Biochemist: The target is the pyridoxamine 5'-phosphate oxidase-related FMN-binding protein from Sebaldella.

Target sequence: MENIINVLKNSPVIFAATVDDKNRPNNRPIALAMEDNGILFFSTSTETSLFRDLQKNPFISFTAMIDQQSWIQINAEAVFAEDMATKEMIISNNQVLKKRFQTADNRILKIFKLSGGTAKFYDRSGNAPRIVNF

Starting minibinder: SEMSVEEIIDALYDAFIKVAENNKLDDDDQFDIFEVFMEAASLLKKAEKKGASKKEMSRVFRERLSPVFSFLYENGSIDFDDFRFFR

Co-folded model of the target and the binder:
């Protein structure tokens, strides 16, 4: 779990893939909003395709570069975190989220966490990926 | 005077919002730019906390936001004088 957290915190960019209501893929950049006790939190808004896709299909896939020769793929289930304590913690610790949404009770702000999944660590060796379940 | 990392992040965020409004970006496009910016800001704060030099912080920022920053500059949406620290 610690290796996954470190990769996501240090990756130049993370891409998140979702499936829309017509079974077509959508993909976009995403940033880790917070990590707390090994739990990974992400933000979105009610007005994005990310939110709409996850409402109908909670499965999400991430790709992030580790370095120029290696990357991680994560397949996981997203679960929205509706409690105000979590939203307040994220807003207080993230300058950019606070600037955009101002307060944790902003109804457009949605926070989700990864409920579990599988991380695969790839490189250019041609070997099978190393697999970590969480 | 020299801007703090927090002040630089705020100024860049305001520039991105201005671009989004002027170009009438849809919600997905706005949020995609926002997410890239949020990651870059996180990396800048991490570098500052580790005692990185201004040169190193400028490099981190340019590597994360260079294409978006160049686009904003070429379209007249930001004033490079406010961001010379990162050139």
């Amino acid at each position: 779990m610690e290796n996954i957290i470190n990769v996501l915190k240090n990756s130049p960019v993370i891409f998140a893939a979702t499936v829309d209501d017509k079974n077509r893929p959508n993909n976009r950049p995403i940033a880790l909003a917070m990590e707390d006790n090994g739990i990974l939190f992400f933000s979105t808004s009610t007005e994005t395709s990310l939110f709409r896709d996850l409402q109908k299909n909670p499965f999400i896939s991430f790709t992030a570069m580790i370095d120029q020769q290696s990357w991680i793929q994560i397949n996981a289930e997203a679960v929205f975190a509706e409690d105000m304590a979590t939203k307040e913690m994220i807003i207080s610790n993230n300058q950019v989220l606070k600037k955009r949404f101002q307060t944790a009770d902003n109804r457009i702000l949605k926070i989700f966490k990864l409920s579990g999944g599988t991380a695969k660590f790839y490189d250019r060796s041609g070997n099978a990926p190393r697999i970590v379940n969480f | 005077s020299e801007m703090s990392v927090e002040e630089i992040i705020d100024a860049l965020y305001d520039a991105f919002i201005k671009v989004a409004e002027n170009n009438k970006l849809d919600d997905d496009d706005q949020f995609d730019i926002f997410e890239v910016f949020m990651e870059a800001a996180s990396l800048l704060k991490k570098a500052e906390k580790k005692g990185a030099s201004k040169k190193e912080m400028s490099r981190v920022f340019r590597e994360r936001l260079s294409p978006v920053f160049s686009f904003l500059y070429e379209n007249g949406s930001i004033d490079f004088d406010d961001f010379r620290f990162f050139r």

Structural biologist: Every structure and binding outcome here is a computational estimate, and none has been measured.

Biochemist: The binder's Glu39, on helix 2, only grazes the target around Ser11 and Ala31. Would you expect E39H to destabilise the complex?

Structural biologist: No, it is predicted to stabilise it, and this mutant becomes the current lead. His39 hydrogen-bonds to the target's Ser11 backbone and rests against Ile14 and Ala31. A ring probably suits this partly nonpolar spot better than a carboxylate.

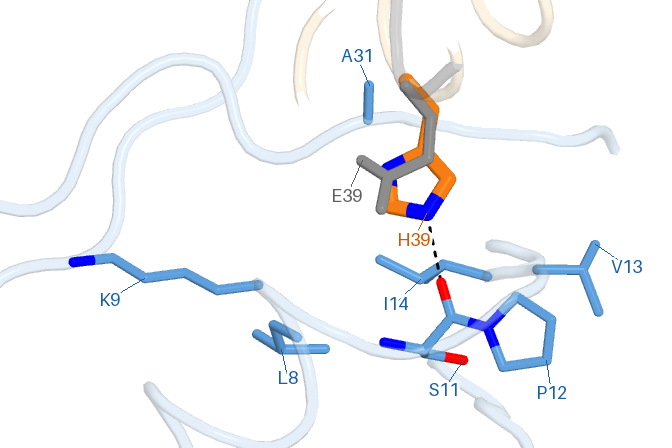
E39H near target Ser11, Ile14 and Ala31, with the old side chain gray, the new one orange and target residues blue. Throughout, dashed lines are the polar contacts of just the one model drawn; a bond that most other predictions lack is treated as absent in the text.

Biochemist: Arg64, on helix 3, leans on the target's Pro12. Is binding preserved, improved or reduced following R64Y?

Structural biologist: Preserved, by prediction, so the lead stays. Tyrosine makes the same contact, suggesting the charge is dispensable.

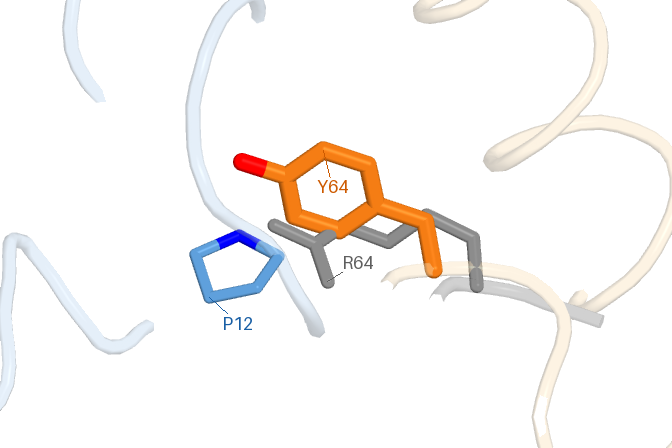
R64Y beside target Pro12.

Biochemist: Met38, on helix 2, touches target Ala31, Val96 and Leu97. Would M38V/R64Y strengthen the grip?

Structural biologist: No, predicted binding stays roughly level, and neither edit is kept. Tyr64 still meets Pro12, while Val38 loses Leu97 but retains the other two. A smaller hydrophobe apparently suffices here.

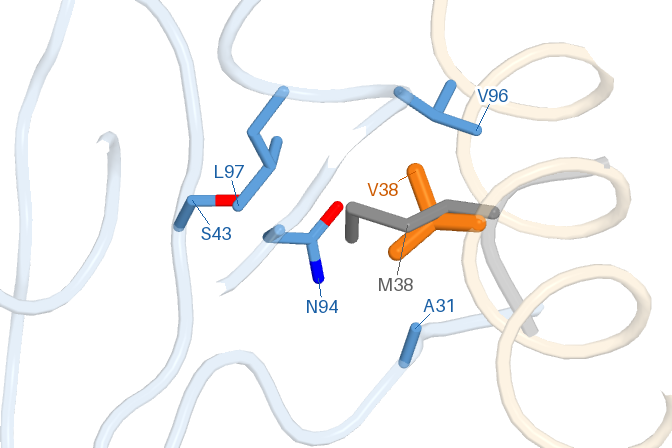
M38V near target Ala31, Val96 and Leu97.

Biochemist: Glu35 contacts target Ile30 and hydrogen-bonds to the Ala31 backbone, while Phe37 lies against Val96. Would E35Q/F37Q destabilise the complex?

Structural biologist: Yes, severely in the prediction, which finds no reliable binding arrangement. Losing either the charge or the ring could be responsible.

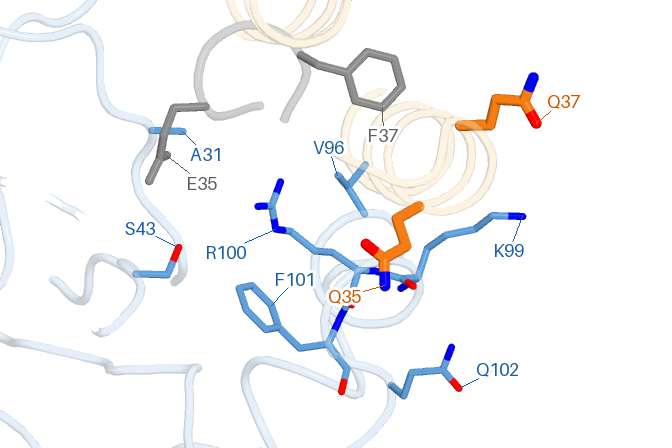
E35Q/F37Q overlaid on the lead's pose, near target Ala31, Ser43 and Val96.

Biochemist: Ser77, in a binder loop, has no consistent target contact. What happens to binding with E35Q/F37Q/S77A?

Structural biologist: It is predicted to fall sharply, again without a trustworthy pose. The loop edit offers no apparent rescue.

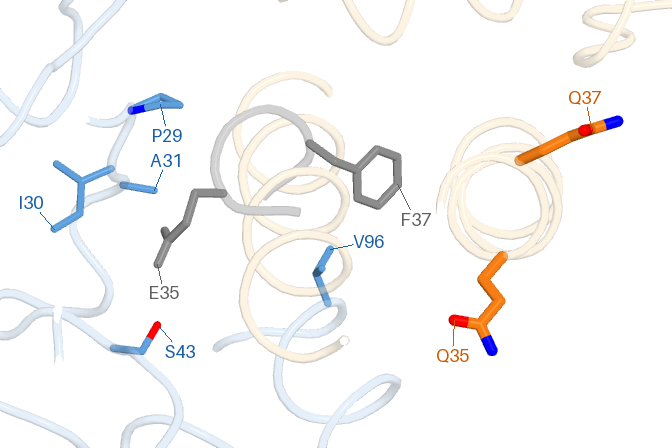
E35Q/F37Q overlaid on the lead's pose, near target Ile30, Ala31 and Val96.

Biochemist: Glu6, on helix 1, touches target Gln95 and makes a backbone hydrogen bond with it. Asp81 has no regular target partner. Would E6S/D81H tighten the hold?

Structural biologist: No, computed binding is about the same, so the lead stands. Ser6 keeps the backbone bond and adds another hydrogen bond to Gln95, perhaps just offsetting the lost packing. His81 finds no partner.

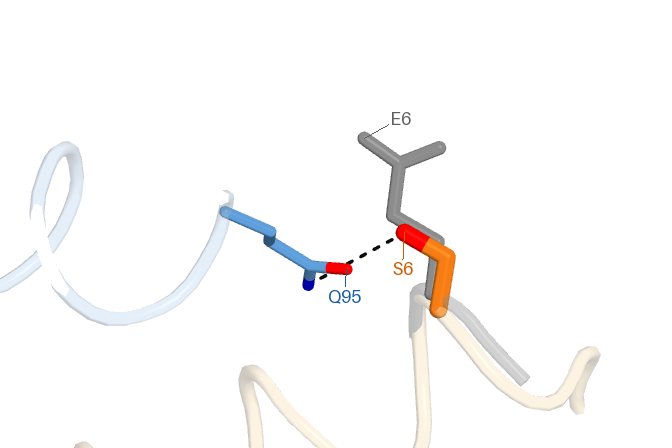
E6S beside target Gln95.

Biochemist: Would you expect F37Q alone, at the contact with target Val96, to destabilise the complex?

Structural biologist: Yes, it is likely far less stable, and cannot be placed confidently. Valine probably needs a nonpolar partner. This edit could account for both earlier glutamine results, leaving E35Q's effect unknown.

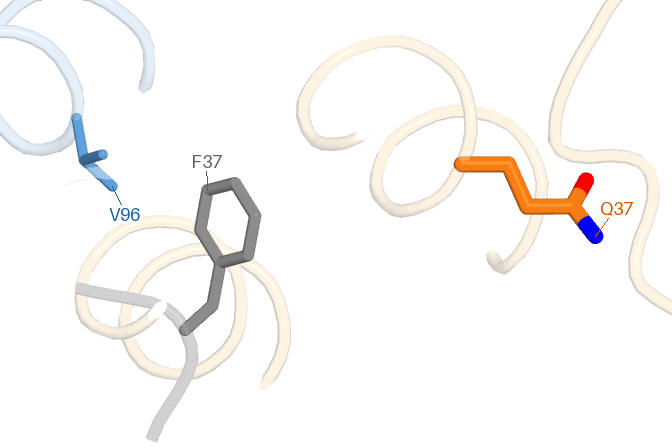
F37Q overlaid on the lead's pose, beside target Val96.

Biochemist: Asp10 hydrogen-bonds to target Gln95, and Asp28 to the Ser49 backbone. Is binding preserved, improved or reduced following D10Y/D28V?

Structural biologist: Greatly reduced in the prediction, with no dependable pose. Two acidic hydrogen-bonding groups disappear together, and either could matter.

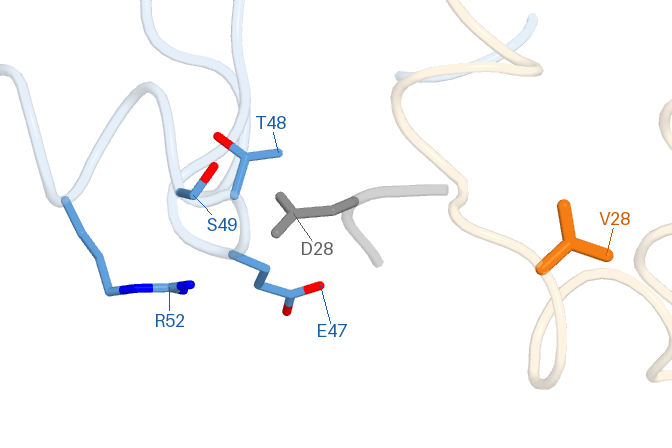
D28V overlaid on the lead's pose, near target Thr48, Ser49 and Arg52.

Biochemist: Lys45, like Asp10, hydrogen-bonds to target Gln95, and Glu35 reaches the Ala31 backbone. Would D10I/E35D/K45R strengthen the grip?

Structural biologist: No, the modelled grip is far weaker and the placement uncertain. Isoleucine's side chain cannot hydrogen-bond and aspartate may fall short, but the edits cannot be separated.

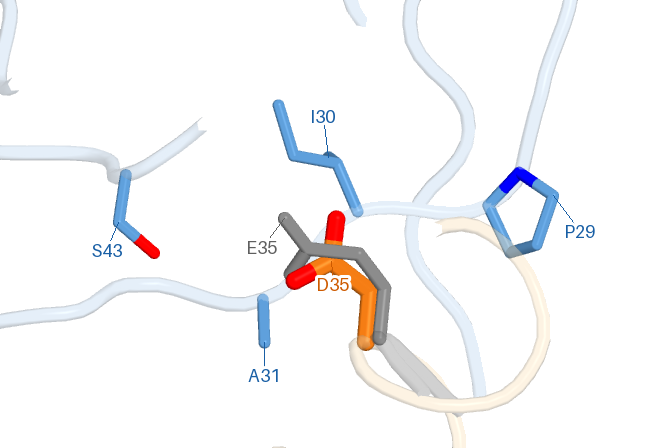
E35D near target Pro29, Ile30 and Ala31.

Biochemist: Phe31 covers target Ser43, Thr44, Ser45, Thr48, Arg100 and Phe101. Phe34 touches Val96, Leu97 and Arg100, and Glu6 meets Gln95. Would E6S/F31D/F34I destabilise the complex?

Structural biologist: No, it is likely stabilised, and all three edits enter the current lead. Asp31 keeps Thr48 and forms a salt bridge with Arg100, Ile34 keeps only Arg100, and Ser6 adds its bond to Gln95. An acid plausibly suits this largely polar patch, though no edit is isolated.

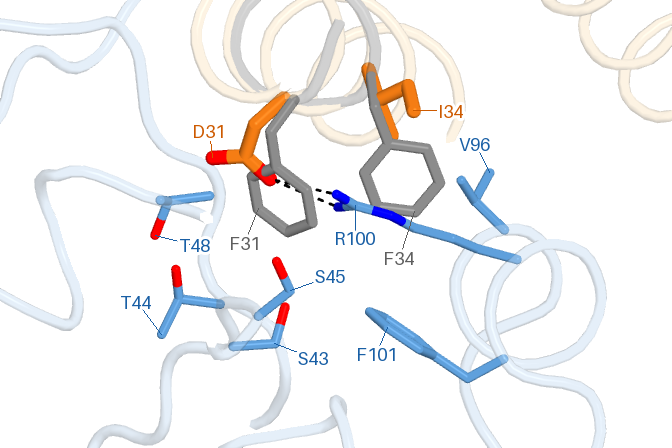
F31D/F34I near target Thr48, Val96 and Arg100.

Biochemist: Leu65, on helix 3, makes no lasting target contact. How does binding respond to L65A?

Structural biologist: It is predicted to be preserved, and the lead is unchanged. Alanine also stays clear of the target, which probably explains the indifference.

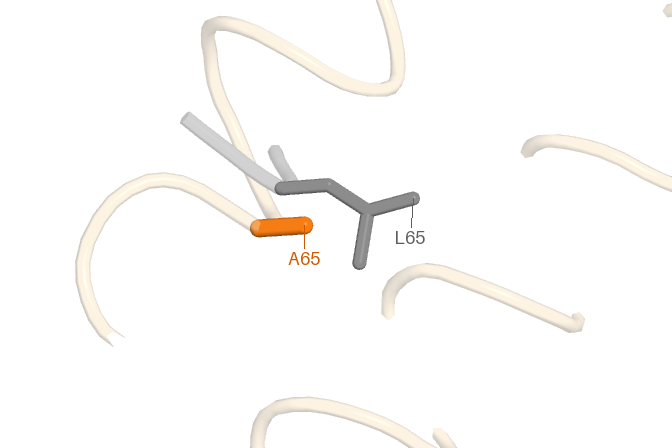
L65A, with no target residue close enough to draw.

Biochemist: Asp27 sits against the target's like-charged Glu47, Ile34 against Arg100, and Phe37 against Val96. Would D27E/I34F/F37A improve the grip?

Structural biologist: No, it is expected to weaken. Glu27 and Phe34 keep those partners, but Ala37 hardly reaches Val96. Given F37Q, I suspect that lost nonpolar contact, which a few gains elsewhere don't seem to offset.

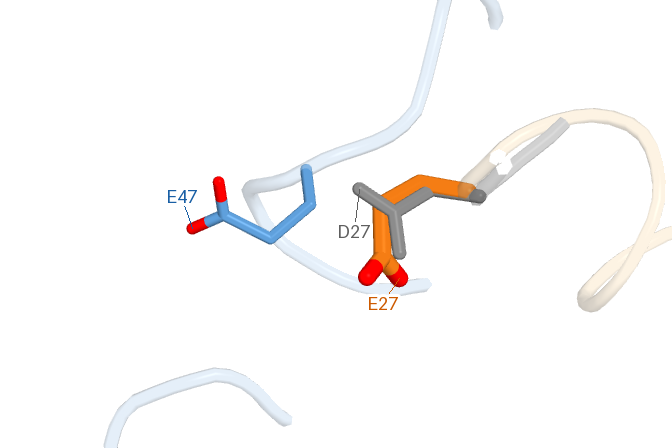
D27E beside target Glu47.

Biochemist: Tyr13 lies against target Val96, Lys99 and Arg100, and Met38 against Ala31, Val96 and Leu97. Would Y13W/M38D destabilise the complex?

Structural biologist: Yes, strongly by prediction, leaving no convincing pose. Burying an acid among nonpolar residues is probably costly, though tryptophan's bulk could also interfere.

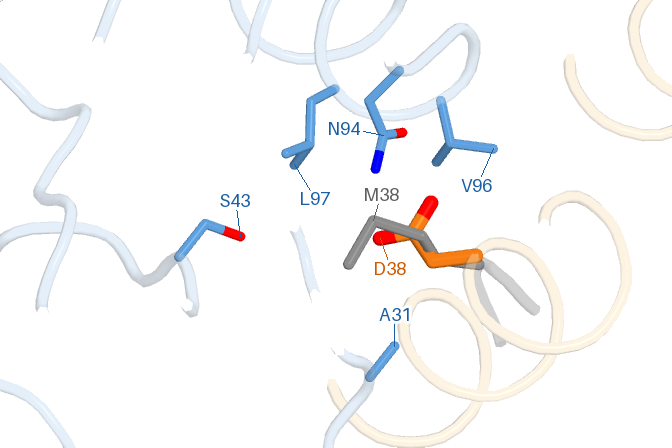
M38D overlaid on the lead's pose, near target Ala31, Val96 and Leu97.

Biochemist: Ser6 bonds to target Gln95, Asp27 neighbours Glu47, and Met38 occupies that nonpolar patch. Is binding preserved, improved or reduced following S6W/D27E/M38N?

Structural biologist: Predicted binding is much reduced, and the arrangement is unresolved. A polar residue at 38 is again suspect, but so is the large ring at 6.

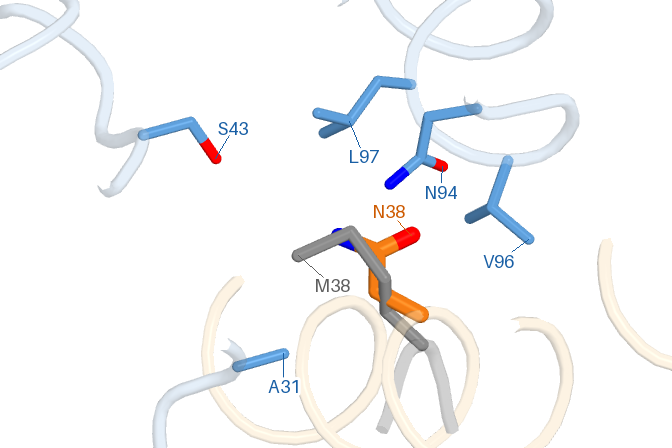
M38N near target Ala31, Val96 and Leu97.

Biochemist: Asp10 bonds to target Gln95, Met38 touches the same patch, and Arg87 has no stable target contact. Would D10S/M38V/R87Q strengthen the grip?

Structural biologist: No, it is modelled as far weaker. Ser10 bonds to Lys99 instead, and the binder's Lys45 also loses its bond to Gln95. Val38 retains the patch and was tolerated earlier, while Gln87 stays unengaged. That points tentatively to D10S, although the contacts don't fully explain so large a drop.

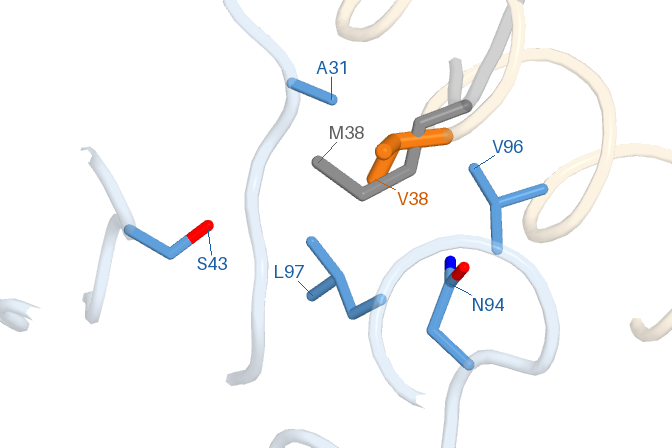
M38V near target Ala31, Asn94, Val96 and Leu97.

Biochemist: Asp14, on helix 1, forms a salt bridge with target Lys99. Would you expect D14Q to destabilise the complex?

Structural biologist: Yes, the predicted loss is large, and no credible pose emerges. Glutamine is polar but neutral, so the charge pairing probably matters.

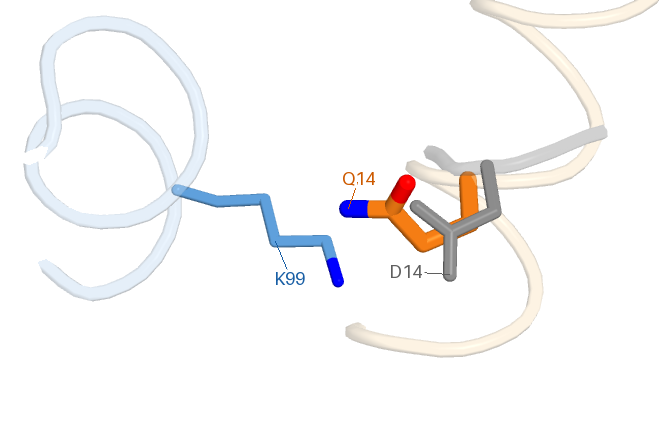
D14Q overlaid on the lead's pose, beside target Lys99.

Biochemist: On helix 2, Val36 touches target Pro29 and Leu43 touches Asn10. What becomes of binding with V36L/L43A?

Structural biologist: It is predicted to improve, making this the current lead. Leu36 stays on Pro29, and Ala43 lets go of Asn10. The binder's His39 gains contacts with Pro12 and Val13, plus a hydrogen bond to the Ile30 backbone. The helix may seat better, through either edit or both.

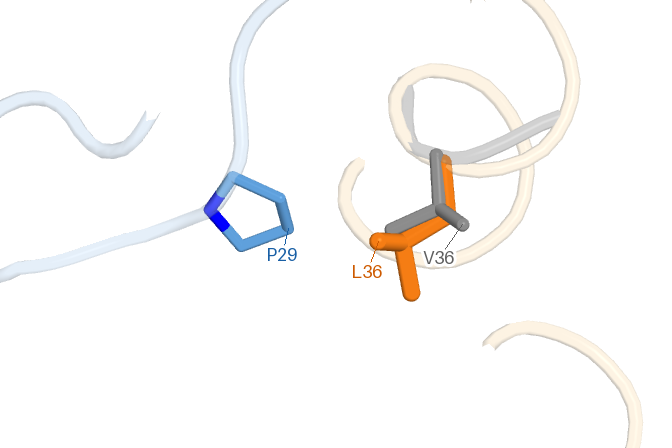
V36L beside target Pro29.

Biochemist: Asp31 touches target Thr48 and pairs with Arg100, while Ala41 and Ser42 just brush Val96 and Lys9, respectively. Would D31E/A41L/S42V strengthen the grip?

Structural biologist: No, the predicted grip weakens. Glu31 keeps the salt bridge and bonds to Thr44, Leu41 meets Gln95, and Val42 still skims Lys9. However, the binder's Ile9 loses Gln95, Lys45 loses its bond there, and His39 loses Pro12. The added bulk may displace existing contacts.

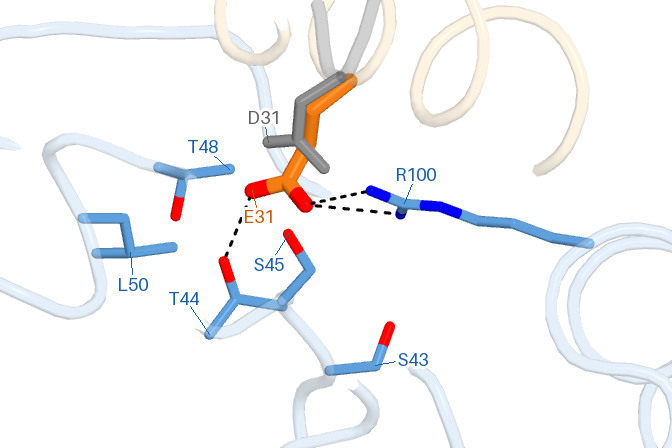
D31E near target Thr44, Thr48 and Arg100.

Biochemist: Which design comes out best overall?

Structural biologist: The one carrying E6S/F31D/F34I/V36L/E39H/L43A. Its predicted binding is far better than the starting design's, with a confidently modelled interface.

Final sequence: SEMSVSEIIDALYDAFIKVAENNKLDDDDQDDIIELFMHAASALKKAEKKGASKKEMSRVFRERLSPVFSFLYENGSIDFDDFRFFR

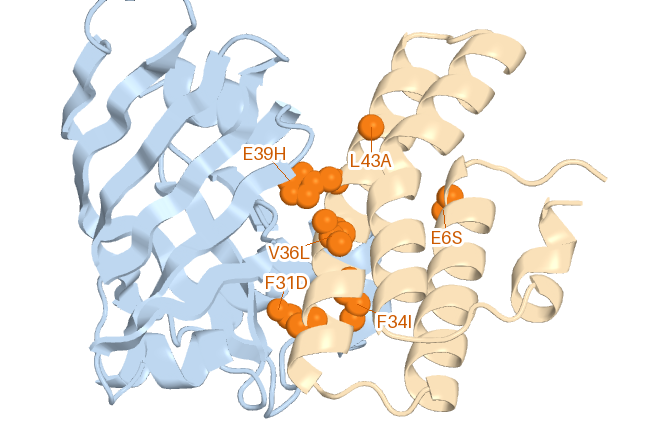
The final complex, with the target pale blue, the binder pale orange and side chains that differ from the start as orange spheres.

Biochemist: What does this target want from a binder?

Structural biologist: The predictions favor an interface carried by helices 1 and 2. Single edits give the clearest evidence: Phe37 against target Val96, an acid at 14 for Lys99, and histidine at 39 for the site around Ser11 and Ile14.

Combined edits suggest keeping position 38 hydrophobic and preserving the hydrogen bonds from Asp10 and Lys45 to target Gln95. They also favor Asp31 with Ile34 beside Arg100, and Leu36 on Pro29 together with Ala43. Tyr13, Asp28 and Glu35 are prudent to retain, though none is changed alone. Binder positions 64, 65 and 81 look tolerant.

The predictions argue against neutralising Asp14 or making position 37 polar and, less firmly, against shrinking 37, putting polar groups at 38 or crowding the target's Gln95.